The starting design is a 73-residue minibinder that rests its helix and C-terminal tail against a DUF5590 domain-containing protein from Paenibacillus. All structures and binding outcomes here are computed, not measured.

Target: MKIRWLILLCFVLIAGCSHSPSTIEEAMNESDIPYDDILKTFDPDNKHTVVFYRNDHQYNVGLLKHKRQSWTWIVGTNSDIKLEQDIDWSYCNLNELSPMFVGTVNNKDIRTVIVETRKVKTEAQLISTSDGTVYWYVLLDEPQYPPMRFTGYDDRGQIVYDTGPLDD

Starting binder: MKLLEESEDGNIRIYKAPFEGDGFLKFRVEKKKEKDSEIHKTTIEETSSSDYDKAKQKLFEDAVELGAEPHIN

Folding the sequences together gives this model.
Amino acid sequence: MKIRWLILLCFVLIAGCSHSPSTIEEAMNESDIPYDDILKTFDPDNKHTVVFYRNDHQYNVGLLKHKRQSWTWIVGTNSDIKLEQDIDWSYCNLNELSPMFVGTVNNKDIRTVIVETRKVKTEAQLISTSDGTVYWYVLLDEPQYPPMRFTGYDDRGQIVYDTGPLDD
Amino acid sequence: MKLLEESEDGNIRIYKAPFEGDGFLKFRVEKKKEKDSEIHKTTIEETSSSDYDKAKQKLFEDAVELGAEPHIN
Repeated sequence: MKIRWLILLCFVLIAGCSHSPSTIEEAMNESDIPYDDILKTFDPDNKHTVVFYRNDHQYNVGLLKHKRQSWTWIVGTNSDIKLEQDIDWSYCNLNELSPMFVGTVNNKDIRTVIVETRKVKTEAQLISTSDGTVYWYVLLDEPQYPPMRFTGYDDRGQIVYDTGPLDD
Repeated sequence: MKLLEESEDGNIRIYKAPFEGDGFLKFRVEKKKEKDSEIHKTTIEETSSSDYDKAKQKLFEDAVELGAEPHIN
């Protein structure tokens, strides 16, 4: 009798797999995605949500399917924070979206990050966090390729960090 | 010299550092597998900040030349 109830309980749990998460947090939990903080979310189109989140000493990006009132986790990536780099960068390819640059700013004097490739030159968006870490990102309309230049400017417009000019 | 090691399905590639006379970064190129939620990952050992950025951009170039859809972190 106790064994039959345990088996029945297991079948109920399996049958519950059709759950439709009604929050981003719920969707992440359902997929066993650990996080400490959700830093920013936005919908790049009417079918997706991008989530920037912190987990331990990593910066993290996730992609969710967004359909009316529900979210389903698709894919995520993470990078270790490299404090010795004044500006660190990642090229984040989440497959269903155009790639993006994502990174950290690890020098408090840097107030502006400019990303330049042969096709684009744009200012990154910054995300301040409660622990003082600053994340940054650039959404791209199309893939970008090396050479790439990452430049940090202070509040007076002076260069604090520069990976160097693009080759001609 | 660089040593390329490739998985049986061609979706994972490994580069090894050359001889250590001048320092050189170890890195690994991975290509996303179909139906996997994994993204291409890199592991980089660096000797300086300028070497670090140059190594990441070189890894990116190499991944593109091998036909990957890069994800560089």

The helix lays Q57, F60 and V64 across a patch formed by target W89, Y91, Y145, P146 and M148, while binder K56 makes a salt bridge with target D88. The tail runs beside a target strand, pairing the backbone of I72 with that of Y91. The binder ends at N73, so every higher residue number belongs to the target.

Each variant is built on the baseline, the best design so far.

## Variant 1: Y52K and V64K

Problem: On the helix, Y52 touches target K82 and Q85, and V64 touches Y145. Should the pair Y52K and V64K be avoided?

Solution: Yes, predicted binding drops sharply. No reliable pose emerges, so contacts cannot tell us which replacement is responsible.

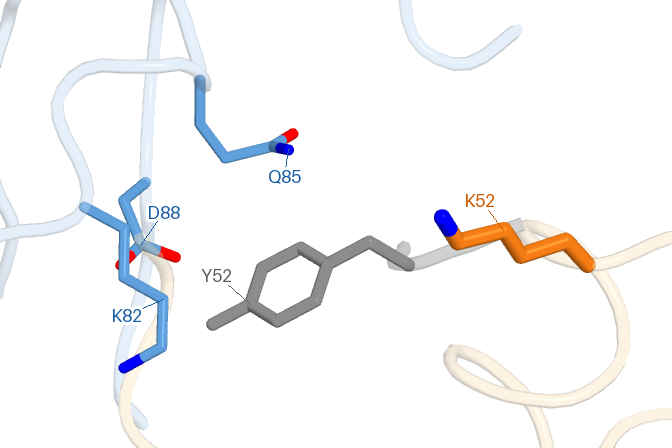
Y52K overlaid on the starting pose near target K82, Q85 and D88, with the old side chain gray, the new one orange and target residues blue. These views use one predicted model apiece and draw its polar contacts as dashes; the text follows the consensus of the predictions, so the two can differ.

## Variant 2: Y52K and P70S

Problem: Y52K now comes with P70S, in the tail, where the proline's backbone hydrogen bonds to target N93. How does the binder compare with the baseline?

Solution: It is predicted to bind far worse, again without a trustworthy pose. Losing proline might loosen the tail, but its effect is not isolated.

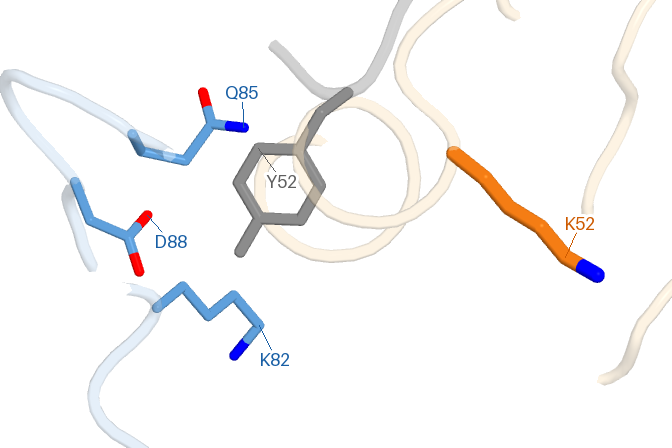
Y52K overlaid on the starting pose beside target K82, Q85 and D88.

## Variant 3: Y52K and E61K

Problem: Helix residue E61 rests on target P146. Does combining Y52K with E61K give a tighter hold?

Solution: Seemingly yes: the predicted gain is large, and this becomes the baseline. K52 keeps only the Q85 contact, and K61 still meets P146. The pose shifts, bringing in the binder's strands: E34 touches target V75, I39 touches L94, and the E38 backbone bonds to N95. This broader footprint probably explains the gain, though neither lysine can take sole credit.

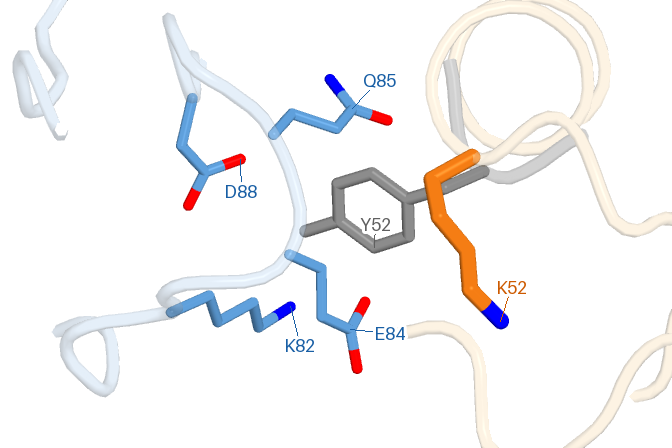
Y52K with target K82, E84, Q85 and D88.

## Variant 4: K16E and T42A

Problem: K16 and T42, on the binder's second and fourth strands, have no lasting contact with the target. With K16E and T42A, is binding tighter or looser?

Solution: Tighter, the prediction says, and both replacements join the baseline. Neither new residue engages the target, but binder I39 gains V75 and E69 bonds to Y145, while H71 loses its bond to N93. Any benefit is presumably indirect.

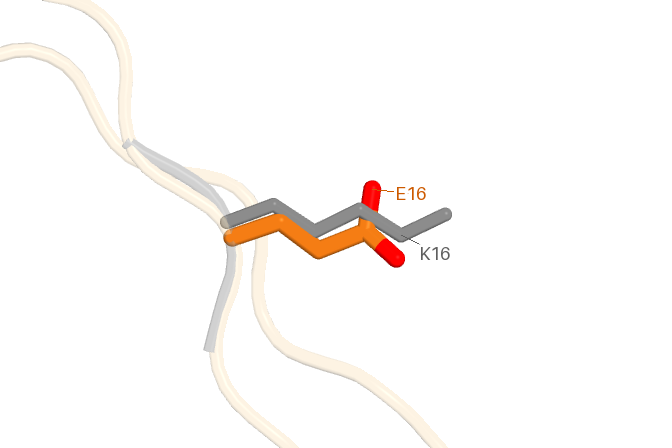
K16E, with no target residue near enough to draw.

## Variant 5: Q57M and F60V

Problem: Q57 and F60 both touch target W89, P146 and M148. Q57 also bonds to the M148 backbone, and F60 reaches Y91 and Y145. Is Q57M with F60V an improvement or a regression?

Solution: A predicted regression. M57 adds target F150 but loses the hydrogen bond, and V60 reaches neither tyrosine. Either loss could outweigh the added packing.

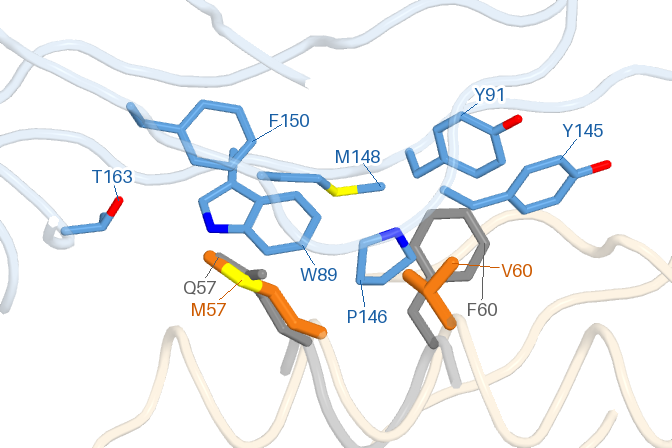
Q57M and F60V among target W89, Y91, Y145, M148 and F150.

## Variant 6: E34L and I72A

Problem: Strand residue E34 touches target V75, while the tail's I72 nestles against W89 and Y91. Which binds more strongly, the baseline or the variant with E34L and I72A?

Solution: The baseline, by a wide computed margin. L34 still touches V75. A72 keeps the backbone pairing but loses its packing against both aromatic residues, and binder F60 loses W89. Alanine is probably too small here.

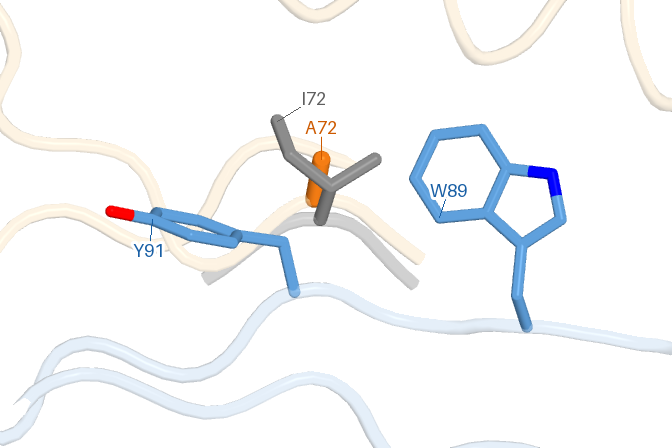
I72A beside target W89 and Y91.

## Variant 7: Q57F and E69S

Problem: Q57 bonds to the target's M148 backbone, and loop residue E69 bonds to Y145 and N93. Should Q57F with E69S be avoided?

Solution: Yes, modelled binding falls. F57 reaches target L166 and D167 but gives up W89 and the M148 bond. S69 trades Y145 for another bond to N93. A phenyl ring cannot replace glutamine's hydrogen bond, which may account for part of the drop.

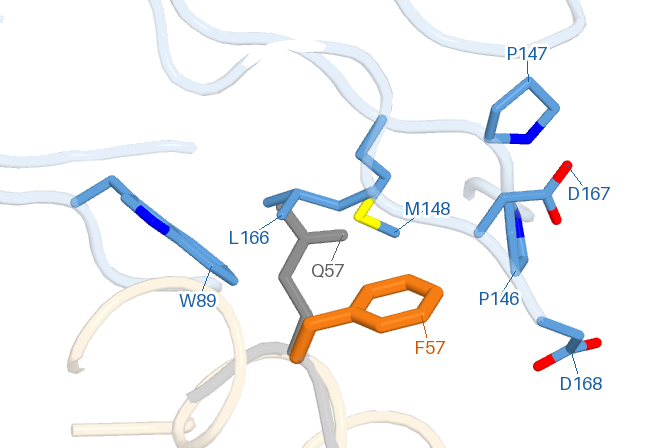
Q57F near target W89, P146, M148, L166 and D167.

## Variant 8: K61I and E69P

Problem: K61 lies against target P146, and E69 engages N93 and Y145. Following K61I and E69P, how does binding compare?

Solution: It is predicted to be comparable, so the baseline stays. I61 touches both P146 and Y145, while P69 makes no persistent contact. Either E69's bonds matter little or the new packing offsets their loss.

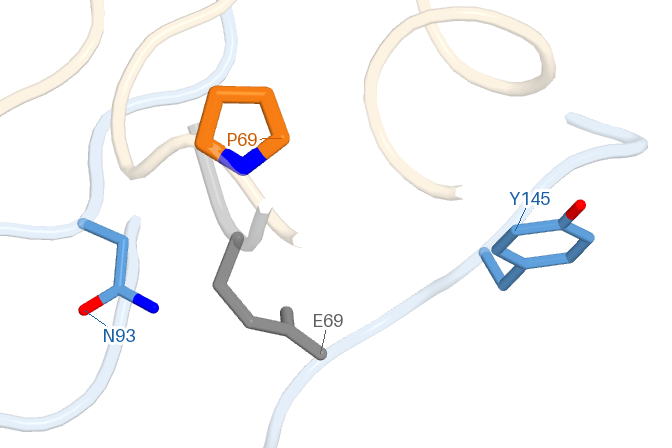
E69P near target N93 and Y145.

## Variant 9: K52Y and D62I

Problem: K52 touches target Q85, while D62, further along the helix, has no regular target partner. Do K52Y and D62I tighten the grip?

Solution: Seemingly not; the predicted grip loosens greatly. Y52 regains target K82, but the pose shifts and the binder's strands lose contacts with V75 and N95. Lysine at 52 may favor the broader interface, although D62I could also be responsible.

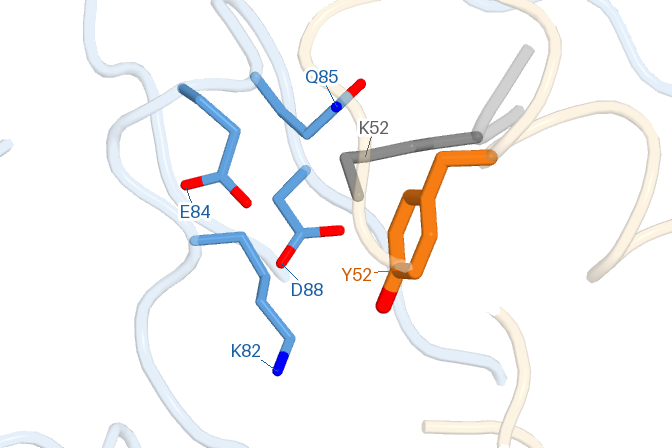
K52Y with target K82, E84, Q85 and D88.

## Variant 10: K52E and F60V

Problem: K52 sits by target Q85, and F60 spans the aromatic patch. Would K52E with F60V bind more tightly or more loosely?

Solution: Far more loosely, by prediction. E52 forms a salt bridge with target K82 but also approaches the negative E84. V60 retains only W89 and P146, and binder I72 loses W89. The salt bridge apparently cannot offset thinner packing and possible repulsion.

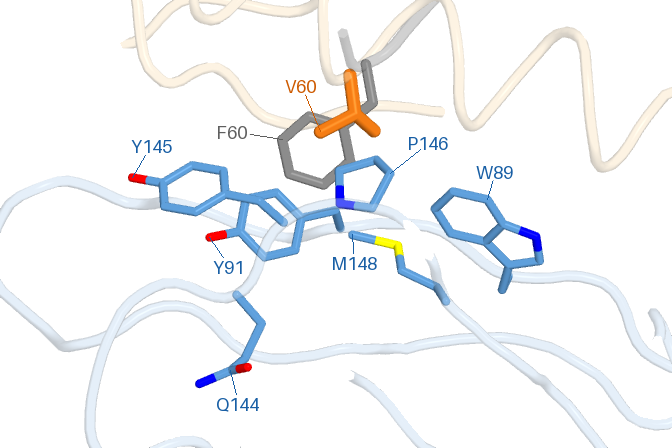
F60V among target W89, Y91, Y145, P146 and M148.

## Variant 11: Q57I and F60W

Problem: Q57 and F60, one helical turn apart, share target W89, P146 and M148. Is Q57I with F60W a step forward or back?

Solution: A large step back in predicted binding. W60 adds target F101 and Q144, but I57 leaves M148 and its hydrogen bond for L166, D167 and D168. Binder K52 and D53 lose packing too. The bulkier ring may unsettle the helix, though the two effects cannot be separated.

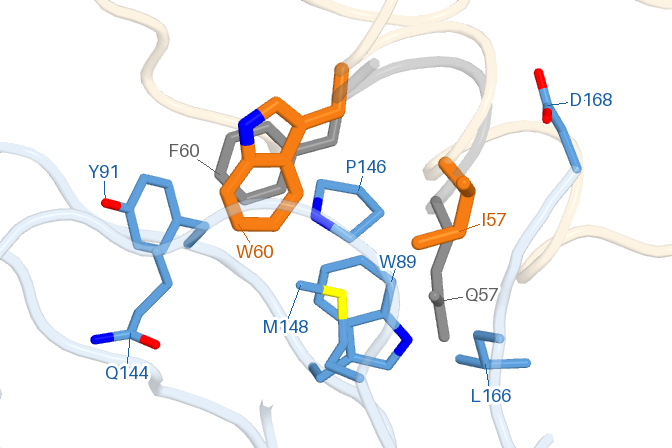
F60W and Q57I near target W89, Y91, P146, M148 and L166.

## Variant 12: E34L and F60L

Problem: E34 meets target V75, and F60 touches W89, Y91, Y145, P146 and M148. How does E34L with F60L rank against the baseline?

Solution: The baseline is expected to bind more strongly. L34 keeps V75, but L60 loses W89 and Y145. Leucine is hydrophobic, yet probably lacks the flat, broad surface that suits this patch.

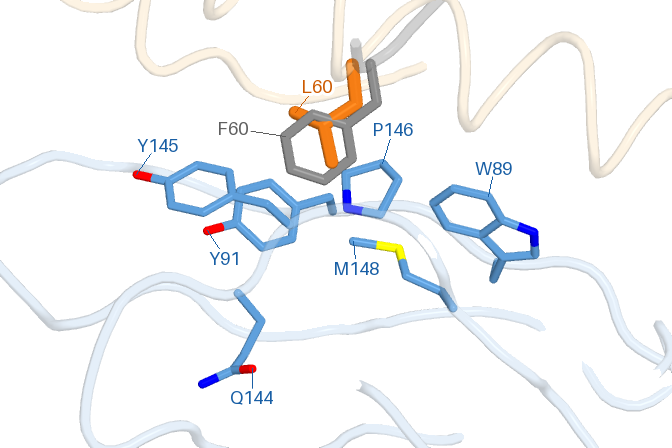
F60L among target W89, Y91, Y145, P146 and M148.

## Variant 13: S37K and N73T

Problem: Strand residue S37 touches target V75 and bonds to E96. The terminal N73 touches target S79 and bonds to D80 and K82. Should S37K with N73T be avoided?

Solution: Yes, predicted binding weakens. Both new residues merely graze the target, and binder E38 and K41 also lose hydrogen bonds. The damage could come from either site.

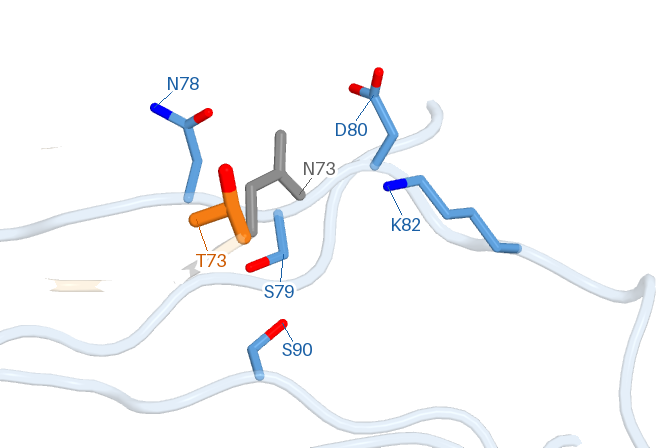
N73T near target N78, S79, D80, K82 and S90.

## Variant 14: K41E and N73T

Problem: K41, on the fourth strand, hydrogen bonds to target N78, close to N73's partners D80 and K82. After K41E and N73T, how does the binder compare?

Solution: It is predicted to bind worse. E41 only brushes T77 and N78, and T73 again lacks asparagine's bonds. Two setbacks cast suspicion on the shorter, branched threonine, though neither isolates it.

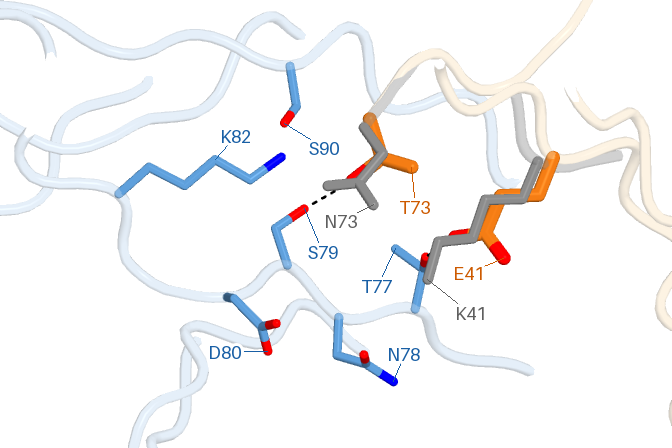
N73T and K41E near target T77, N78, D80 and K82.

## Variant 15: K52Y and H71F

Problem: K52 touches target Q85. In the tail, H71 lies against T77 and C92 and bonds to N78, S79 and Y91. Do K52Y and H71F strengthen the hold?

Solution: Seemingly not; the modelled hold weakens. Y52 regains K82, while F71 keeps histidine's packing but none of its hydrogen bonds. This site likely prefers a polar ring, though K52Y may share the blame.

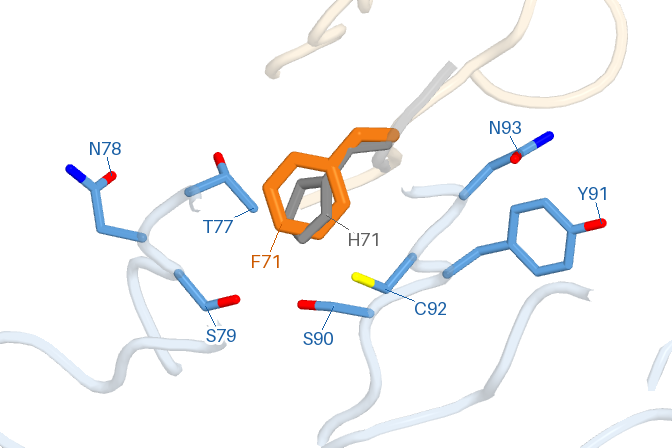
H71F among target T77, N78, S79, Y91 and C92.

## Variant 16: V64I and P70V

Problem: V64 rests on target Y145, and P70 skims Y91 and N93. Do V64I and P70V make binding tighter or looser?

Solution: Neither; predicted binding is similar, and the baseline stays. Both new residues keep the old contacts, suggesting some tolerance here. Binder E69 loses its bonds to N93 and Y145, again at no evident cost.

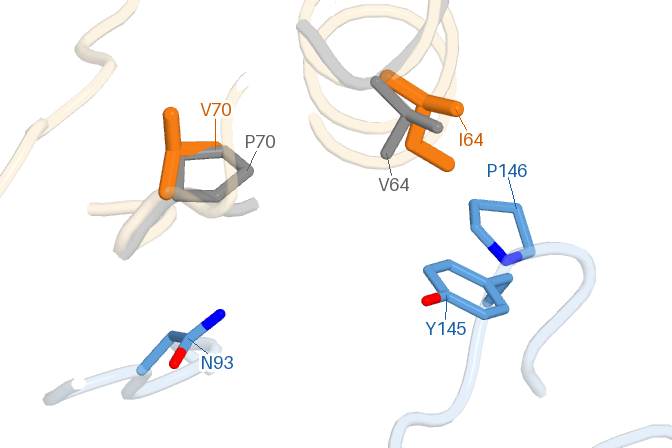
P70V and V64I near target N93, Y145 and P146.

## Variant 17: S37Q and E38I

Problem: S37 contacts target V75 and E96, and the E38 backbone bonds to N95. Is S37Q with E38I an improvement or a regression?

Solution: Neither; it is predicted to be on par and is not kept. Q37 adds target I74 and a bond to N95 without a net benefit. I38 preserves the backbone bond, which presumably depends little on the side chain.

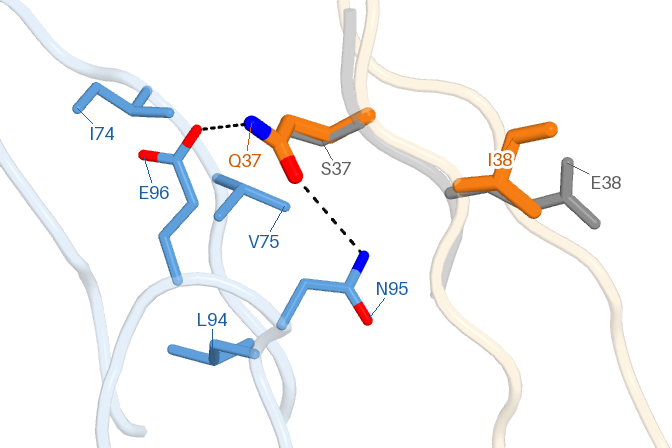
S37Q and E38I with target I74, V75, L94, N95 and E96.

## Variant 18: E34F and I72V

Problem: E34 lies on target V75, and I72 on W89 and Y91. Which binds more strongly, the baseline or the variant with E34F and I72V?

Solution: They look equivalent in the prediction, so the baseline stands. F34 keeps V75, and V72 keeps both aromatic contacts and the backbone pairing. Valine seems to supply the bulk that alanine lacks.

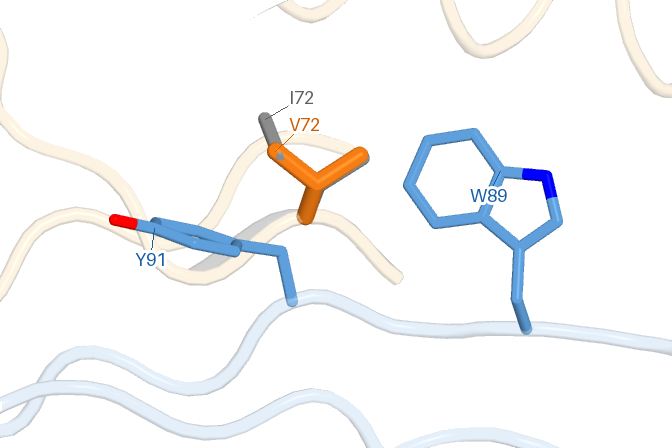
I72V beside target W89 and Y91.

## What this target wants

The best design is variant 4, which carries K16E, T42A, Y52K and E61K and is predicted to bind far better than the start.

Final binder: MKLLEESEDGNIRIYEAPFEGDGFLKFRVEKKKEKDSEIHKATIEETSSSDKDKAKQKLFKDAVELGAEPHIN

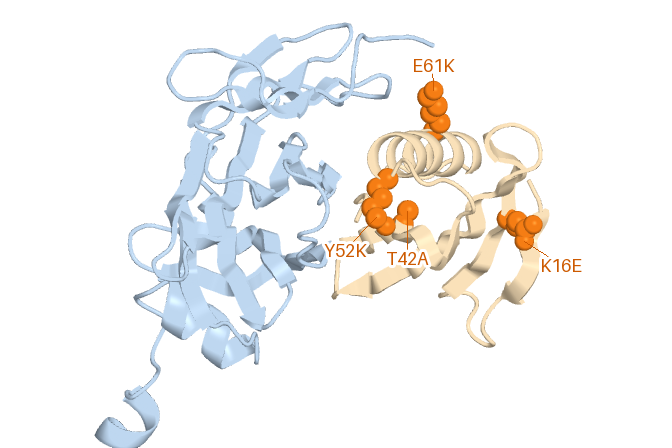
The final complex, with the target pale blue, the binder pale orange, and the K16E, T42A, Y52K and E61K side chains as orange spheres.

Because the replacements come in pairs, preferences at single positions are inferences. On the helix, the predictions favor phenylalanine at 60, spanning the target's patch around W89 and Y91, and glutamine at 57, bonding to the M148 backbone. D53 and K56 add polar contacts with target W89 and D88 but are never varied. Lysine at 52 is favored when introduced with E61K, though not with V64K or P70S.

In the tail, the predictions favor a hydrogen-bonding histidine at 71, isoleucine or valine at 72, and asparagine at 73. They also favor a pose in which the binder's strands reach target V75, L94 and N95, with K41 bonding to N78. Binder positions 34, 37, 38, 61, 64, 69 and 70 each accept at least one alternative.

The predictions argue against shrinking or enlarging F60, trimming I72 to alanine, and exchanging the hydrogen bonds of Q57 or H71 for purely hydrophobic contact.